Design review of a minibinder against a fungal integral membrane protein

Target, an integral membrane protein from leotiomyceta (possibly one domain of it): MSQAHPFFHNTSLALSVFPLLFGVNAMFRPTAHLQALGFPLHDEPTAKKLNLALMRIWSVRNLSVGFLLALIWNTGDERLMAKGLGAGVAMSLTDGFVSRLLTGGGETQHWIFPPVVAVVMAGLYGWFD

Starting binder: SLLSIAIFLFYFVDYFITFYLQDFINDYNDDDDDDMTIFEFLEKNKGDDEIYYDVIMMIIYNKLFMLFLVSIVKDDDDDKKKKKKQ

The two are predicted to dock like this:
């Protein structure tokens, strides 16, 4: 392992904390999290229940992804960590598309993370050596 | 092992997808047919684009991302076993 990568390795842990925080917030405060993401609160009971169910599914997925990324960080394997972060980029891009399809917006809130994560991935692969 | 944890997390997510969707379907169906499966719900609502595609999309993309992560961890585990044999 290269000693030149400790910044990128530690930054990858910081990035894995965000799915954990969003997942916890979405699980325990789903209405507040929906509002924070720009989702309209529906008065119609069916649409409200569907949005809550989707938010809780999203929460469980984010908690699982964040937990696995943190475990990968703990192994010290920078190449595997970069690959895991790549899955995170794909997830964040897809979440932005899903947000746009469901609400007509909100993709910017999801699409600001992929460039940052991509730089960290490049660092883990040794591009800045 | 890391692979075992990744596989567990895939099934963990799949369980909760099923759980939260079944809970929604039970509440959505206001008549006394609380035993409707997810498959039966999708067939019944096939013509309702707003509900049908939202439910299918959430099932597919969340499961696919967990499977993708399992695949990444599996490939790494295989590579490490191959290096030990060389």
């Amino acid at each position: 392992m290269s000693q030149a990568h400790p910044f990128f390795h530690n930054t990858s842990l910081a990035l894995s904390v965000f799915p954990l925080l969003f997942g916890v917030n979405a699980m325990f405060r789903p209405t507040a999290h929906l509002q924070a993401l720009g989702f309209p609160l529906h008065d119609e009971p069916t649409a409200k229940k569907l949005n809550l169910a989707l938010m809780r599914i999203w929460s469980v997925r984010n908690l699982s992804v964040g937990f696995l990324l943190a475990l990968i960080w703990n192994t010290g394997d920078e190449r595997l960590m970069a690959k895991g972060l790549g899955a995170g980029v794909a997830m964040s891009l897809t979440d932005g598309f899903v947000s746009r399809l469901l609400t007509g917006g909100g993709e910017t809130q999801h699409w600001i993370f992929p460039p940052v994560v991509a730089v960290v991935m490049a660092g883990l692969y040794g591009w800045f050596d | 092992s890391l692979l075992s944890i990744a596989i567990f997390l895939f099934y963990f997510v799949d369980y909760f997808i099923t759980f939260y969707l079944q809970d929604f379907i039970n509440d959505y169906n206001d008549d006394d047919d609380d035993d409707m499966t997810i498959f039966e719900f999708l067939e019944k609502n096939k013509g309702d684009d707003e509900i049908y595609y939202d439910v299918i999309m959430m099932i597919i993309y969340n499961k696919l991302f967990m499977l993708f992560l399992v695949s990444i961890v599996k490939d790494d585990d295989d590579d490490k076993k191959k290096k030990k044999k060389q």

All structures and changes in binding described here were predicted by computation, not measured.

Mutant 1. With I5F+I17L, predicted binding went down sharply against the starting design, which remained the current lead. In the binder's first helix, I5 had rested on target L71 and I17 on target I57. Both replacements were hydrophobic, so shape may have mattered, but the mutant had no reliable pose to show which fitted badly.

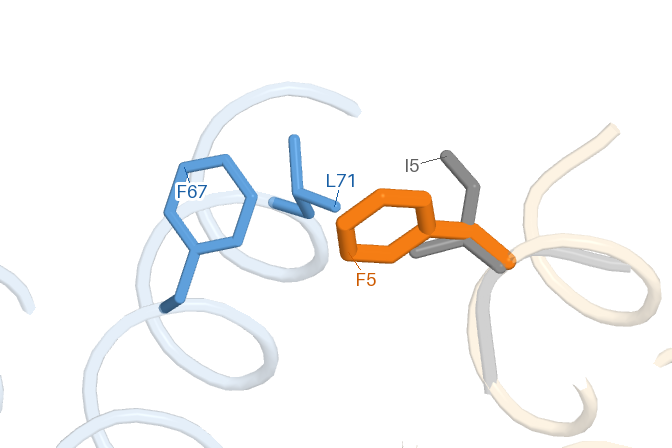
I5F beside target F67 and L71, with the old side chain gray, the new one orange and target residues blue. Dashes in these pictures mark polar contacts in a single prediction; the description keeps to bonds found in a majority of the models.

Mutant 2. Following V13L+Y20W, the modelled complex showed severely impaired binding and no dependable pose. Binder V13 had only grazed target V60, R61 and S64, while Y20 had lain against target R56 and I57. Both changes added bulk to the first helix, possibly more than this surface could accommodate.

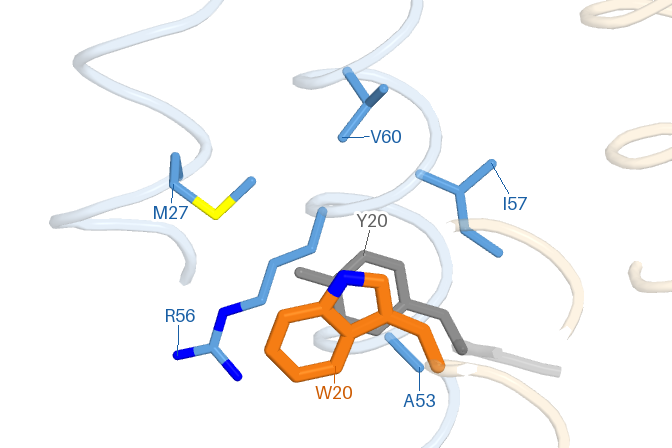
Y20W with target A53, R56, I57 and V60.

Mutant 3. Swapping in D54P+F65L, both in the third helix, gave a stronger predicted binder, which became the current lead. Proline removed a charge near target L54 and L102, though it hardly touched them. Binder F65 had packed on target A90, M91 and T94; the smaller leucine kept M91 and met R61. Binder Y61 also gained a hydrogen bond to the backbone of target M91 and lost contact with V98. Either change could have supplied the benefit.

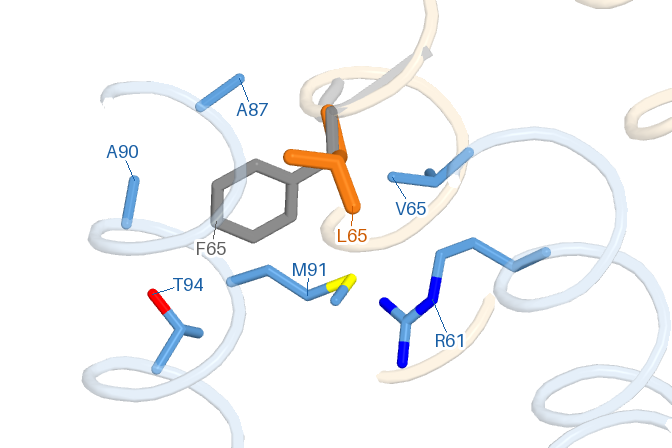
F65L with target R61, A90, M91 and T94.

Mutant 4. For A6L+M57V+L65M+L69I, the predicted result was a large decrease in binding. Binder A6 had touched target L68, M57 had met V98, L65 had met R61 and M91, and L69 had covered V65, L68 and A87. These conservative hydrophobic swaps reshaped much of the interface at once, and no trustworthy pose emerged to separate their effects.

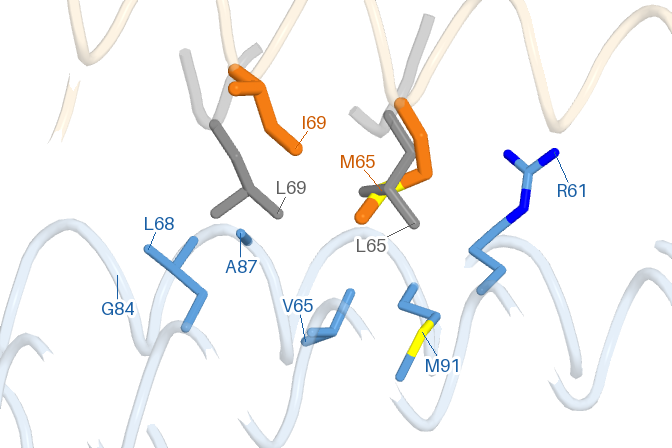
L65M and L69I with target R61, V65, L68, A87 and M91.

Mutant 5. Y20L made predicted binding weaker, and the current lead was kept. Leucine packed on target R56 and I57 just as the binder's tyrosine had, so the contacts did not explain the loss.

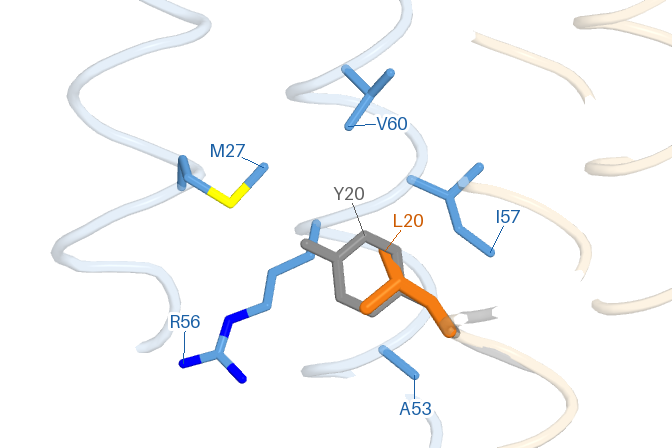
Y20L with target A53, R56, I57 and V60.

Mutant 6. L2F+L9F put computed binding far below that of the current lead, with no credible pose. Near the binder's N-terminus, L2 had touched target I72, and L9 had sat against target S64, F67 and L68. A rigid aromatic ring may have been too large at one or both sites.

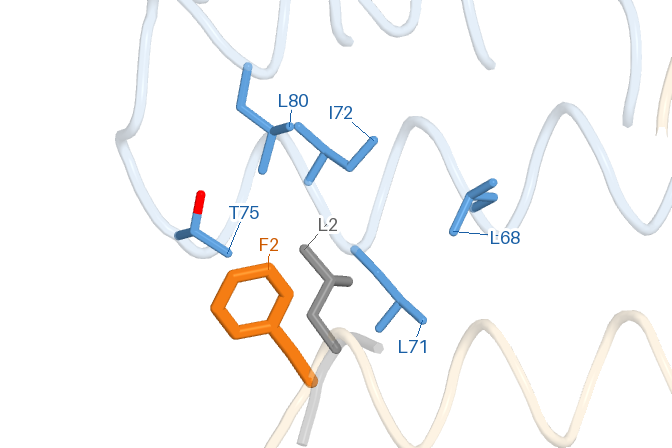
L2F with target L68, L71, I72 and T75.

Mutant 7. With Y20W+L21Q+E50L+L69S, predicted binding fell steeply and the pose became uncertain. Binder Y20 and L21 had shared target I57, E50 had brushed target L50, and L69 had covered target V65, L68 and A87. Turning two packing leucines polar plausibly cost hydrophobic contact, although Y20W had also appeared in the unsuccessful mutant 2.

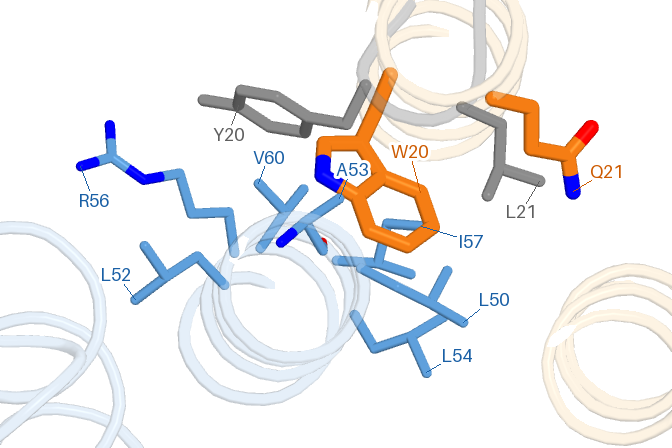
Y20W and L21Q, laid onto the earlier design's pose, with target A53, L54, R56 and I57.

Mutant 8. Following Y61Q, the complex showed improved predicted binding, and this mutant became the current lead. The binder's tyrosine had hydrogen-bonded to target R61, D95 and the backbone of M91. Glutamine kept the D95 bond and formed one to T94, against which it also packed. Elsewhere, binder M57 reached target L101, while binder I17 loosened from target I57. A compact amide, able to donate and accept hydrogen bonds, probably suited this polar patch better than the ring, despite having fewer partners.

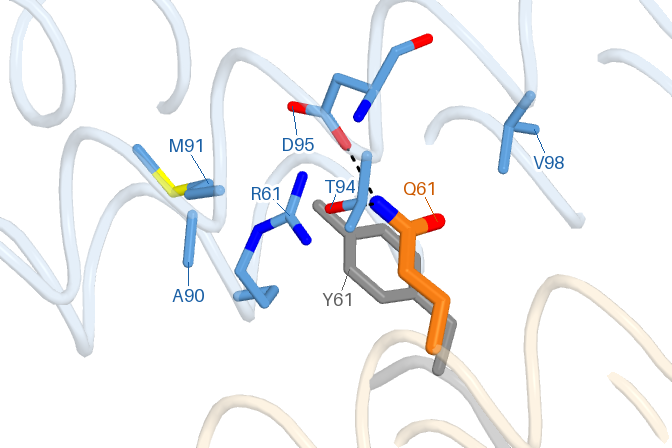
Y61Q with target R61, M91, T94 and D95.

Mutant 9. Swapping in L65I left a much weaker predicted binder. Binder L65 had packed on target M91 in the current lead. Isoleucine is the same size but branches closer to the backbone, which may have been awkward in this particular design; without a reliable pose, the cause remained unclear.

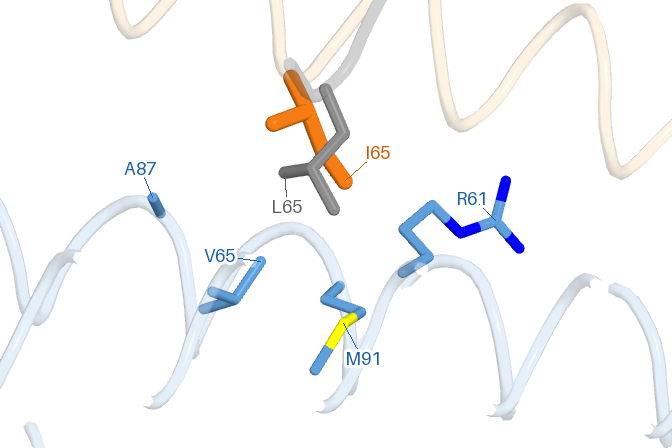
L65I with target R61, V65, A87 and M91.

Mutant 10. For I17L+M58T+N62Q+D76E, the prediction was a large decrease in binding. Binder L17 packed more closely on target I57, but T58 lost methionine's contact with that residue, keeping target L54 and adding a backbone hydrogen bond to target R61. Binder Q62 still touched R61 but lacked asparagine's hydrogen bond. E76 drifted from target L80 and the like-charged D77, and binder K80 lost its salt bridge to D77. These losses probably outweighed the gains.

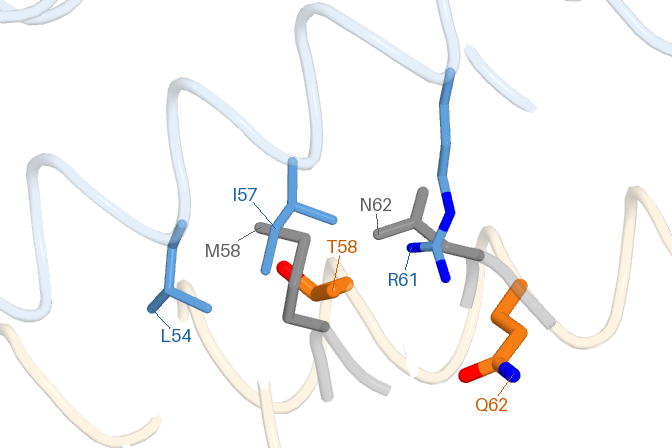
M58T and N62Q with target L54, I57 and R61.

Mutant 11. I5V+L65I made modelled binding far weaker, again without a dependable pose. Valine shortened the side chain that had met target L71, and isoleucine replaced the leucine on target M91. Since L65I alone had been very costly in the same lead, little could be concluded about I5V.

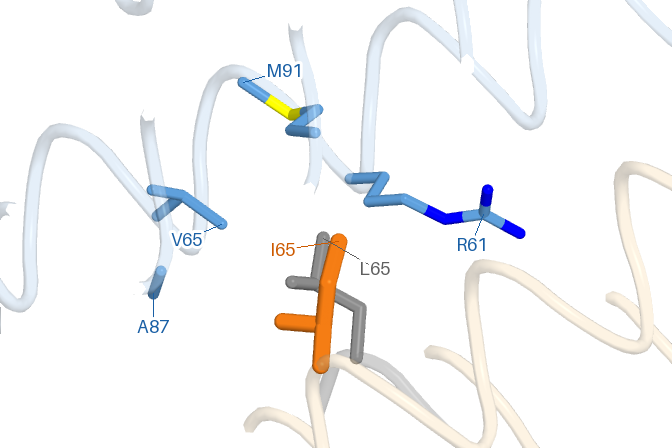
L65I with target R61, V65, A87 and M91.

Mutant 12. A6R+F16Y+L21Q+Y28G took predicted binding far below that of the current lead. These binder positions had packed on target L68, V60, I57 and T46, respectively. The mutant placed charged or polar groups at three hydrophobic contacts and removed the last side chain altogether. Any of these could explain why no convincing pose was found.

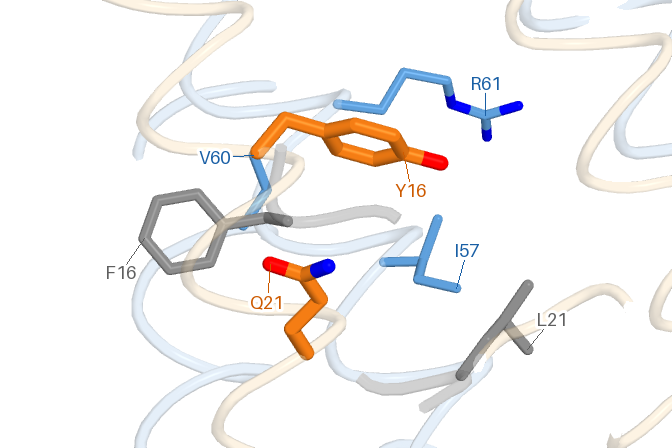
F16Y and L21Q with target I57, V60 and R61.

Mutant 13. With I17M+Y20Q+I25V+F68L, predicted binding went up, and all four changes entered the current lead. Binder M17 packed on target I57, which isoleucine had only skimmed, perhaps thanks to its longer, flexible chain. Q20 kept I57 but released target R56. Binder L68 retained phenylalanine's contact with target A87, and position 25 stayed clear of the target. The first helix appeared to resettle: F16 gained target R56 and I57, V13 gained R61, and L9 lost F67 and L68. No single change could be credited.

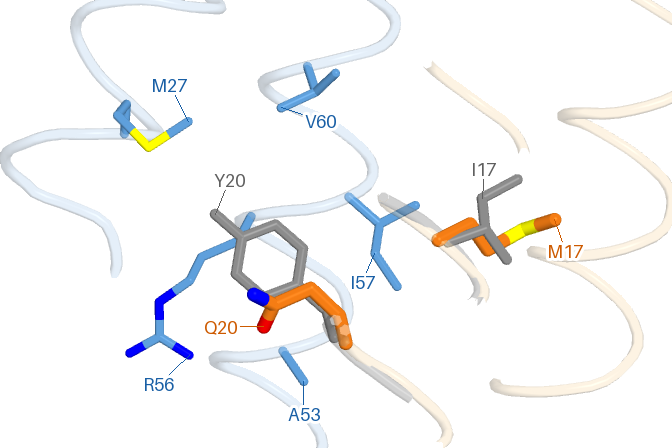
Y20Q and I17M with target A53, R56, I57 and V60.

Mutant 14. Following L65I, now made in the updated lead, the complex showed essentially unchanged predicted binding, and leucine was retained. Both side chains packed on target R61, A90 and M91. The contrast with mutant 9 suggested that tolerance for isoleucine depended on the rest of the binder.

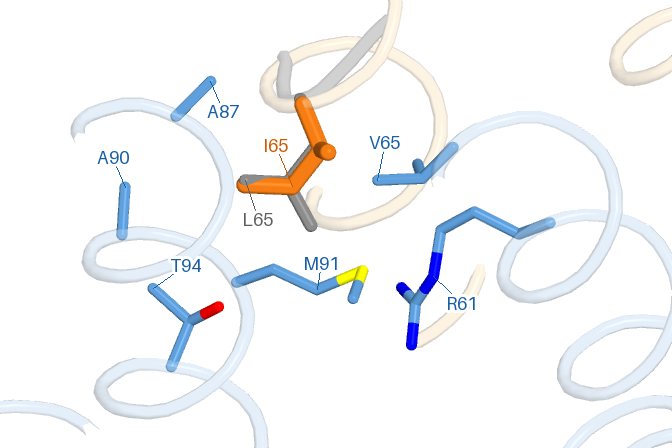
L65I with target R61, A90, M91 and T94.

Mutant 15. Swapping in L2F+L21N+V73A+K80R gave a far weaker predicted binder with no reliable pose. Binder L2 had packed on target L71 and I72, L21 had met I57, V73 had grazed I72, and K80 had paired with target D77. Arginine preserved the charge, so the bulkier F2 and polar N21 were likelier causes. Both echoed earlier losses, though neither was tested alone.

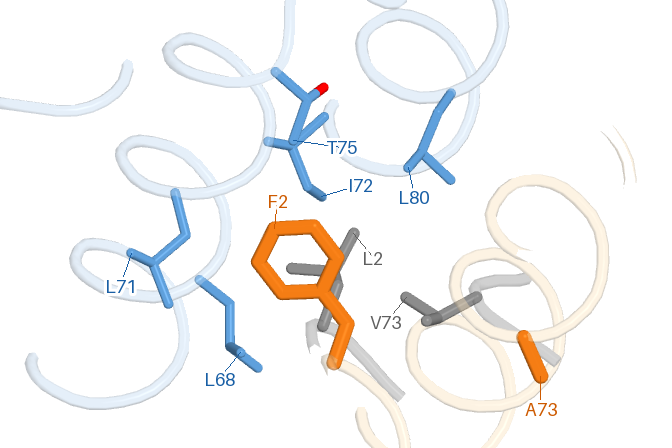
L2F and V73A with target L68, L71, I72 and L80.

Mutant 16. For L9N+N62E+L69M+D76R, predicted binding decreased greatly. Binder N9 added a hydrogen bond to target S64 and, like binder F10, touched target L68. E62 traded a hydrogen bond and packing for a salt bridge with target R61, and R76 replaced a like-charge encounter with a salt bridge to target D77. However, binder M69 lost target V65, L2 lost I72, V13 lost R61 and M58 lost W58. The new polar pairs apparently could not offset the lost packing.

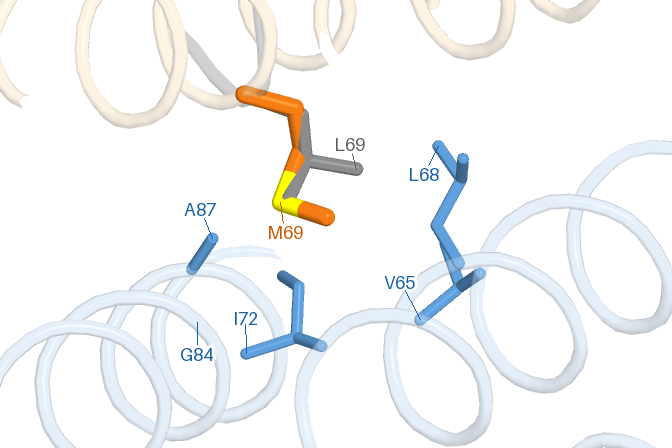
L69M with target V65, L68 and A87.

The best design overall was mutant 13, carrying I17M+Y20Q+I25V+D54P+Y61Q+F65L+F68L. It had a confidently modelled interface and was predicted to bind far better than the starting design.

Final binder: SLLSIAIFLFYFVDYFMTFQLQDFVNDYNDDDDDDMTIFEFLEKNKGDDEIYYPVIMMIIQNKLLMLLLVSIVKDDDDDKKKKKKQ

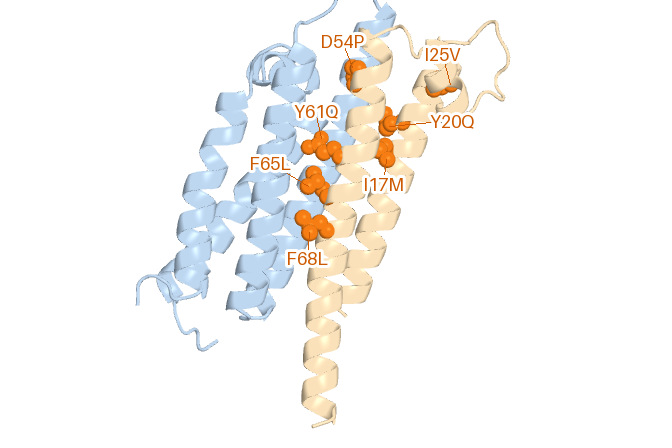
The whole final complex, with the target pale blue, the binder pale orange and side chains that differ from the start as orange spheres.

For this target, the predictions favor two largely hydrophobic helical faces. On the binder's first helix, aliphatic L2, I5, A6 and L9 covered the target's stretch from S64 to I72. F12, F16, M17 and L21 gathered around target I57 and V60, while F24 and Y28 lay by T46. On the third helix, binder M57 met target V98, L101 and L102, and M58 met L54, I57 and W58. Leucines at binder positions 65, 68 and 69 covered target V65, L68, A87, A90 and M91.

The predictions also favor a few well-placed polar side chains. Glutamine at binder position 61, facing target T94 and D95, was the only gain traced to a single change. Binder N62 hydrogen-bonded to target R61, and binder D27 and K80 formed salt bridges with target K49 and D77.

They argue against leucine in place of Y20, and for caution with isoleucine at position 65. More tentatively, because these changes came only in groups, they disfavor aromatic rings at binder positions 2, 5 and 9, tryptophan at 20, polar residues at 21 and 69, and new salt bridges gained at the expense of packing.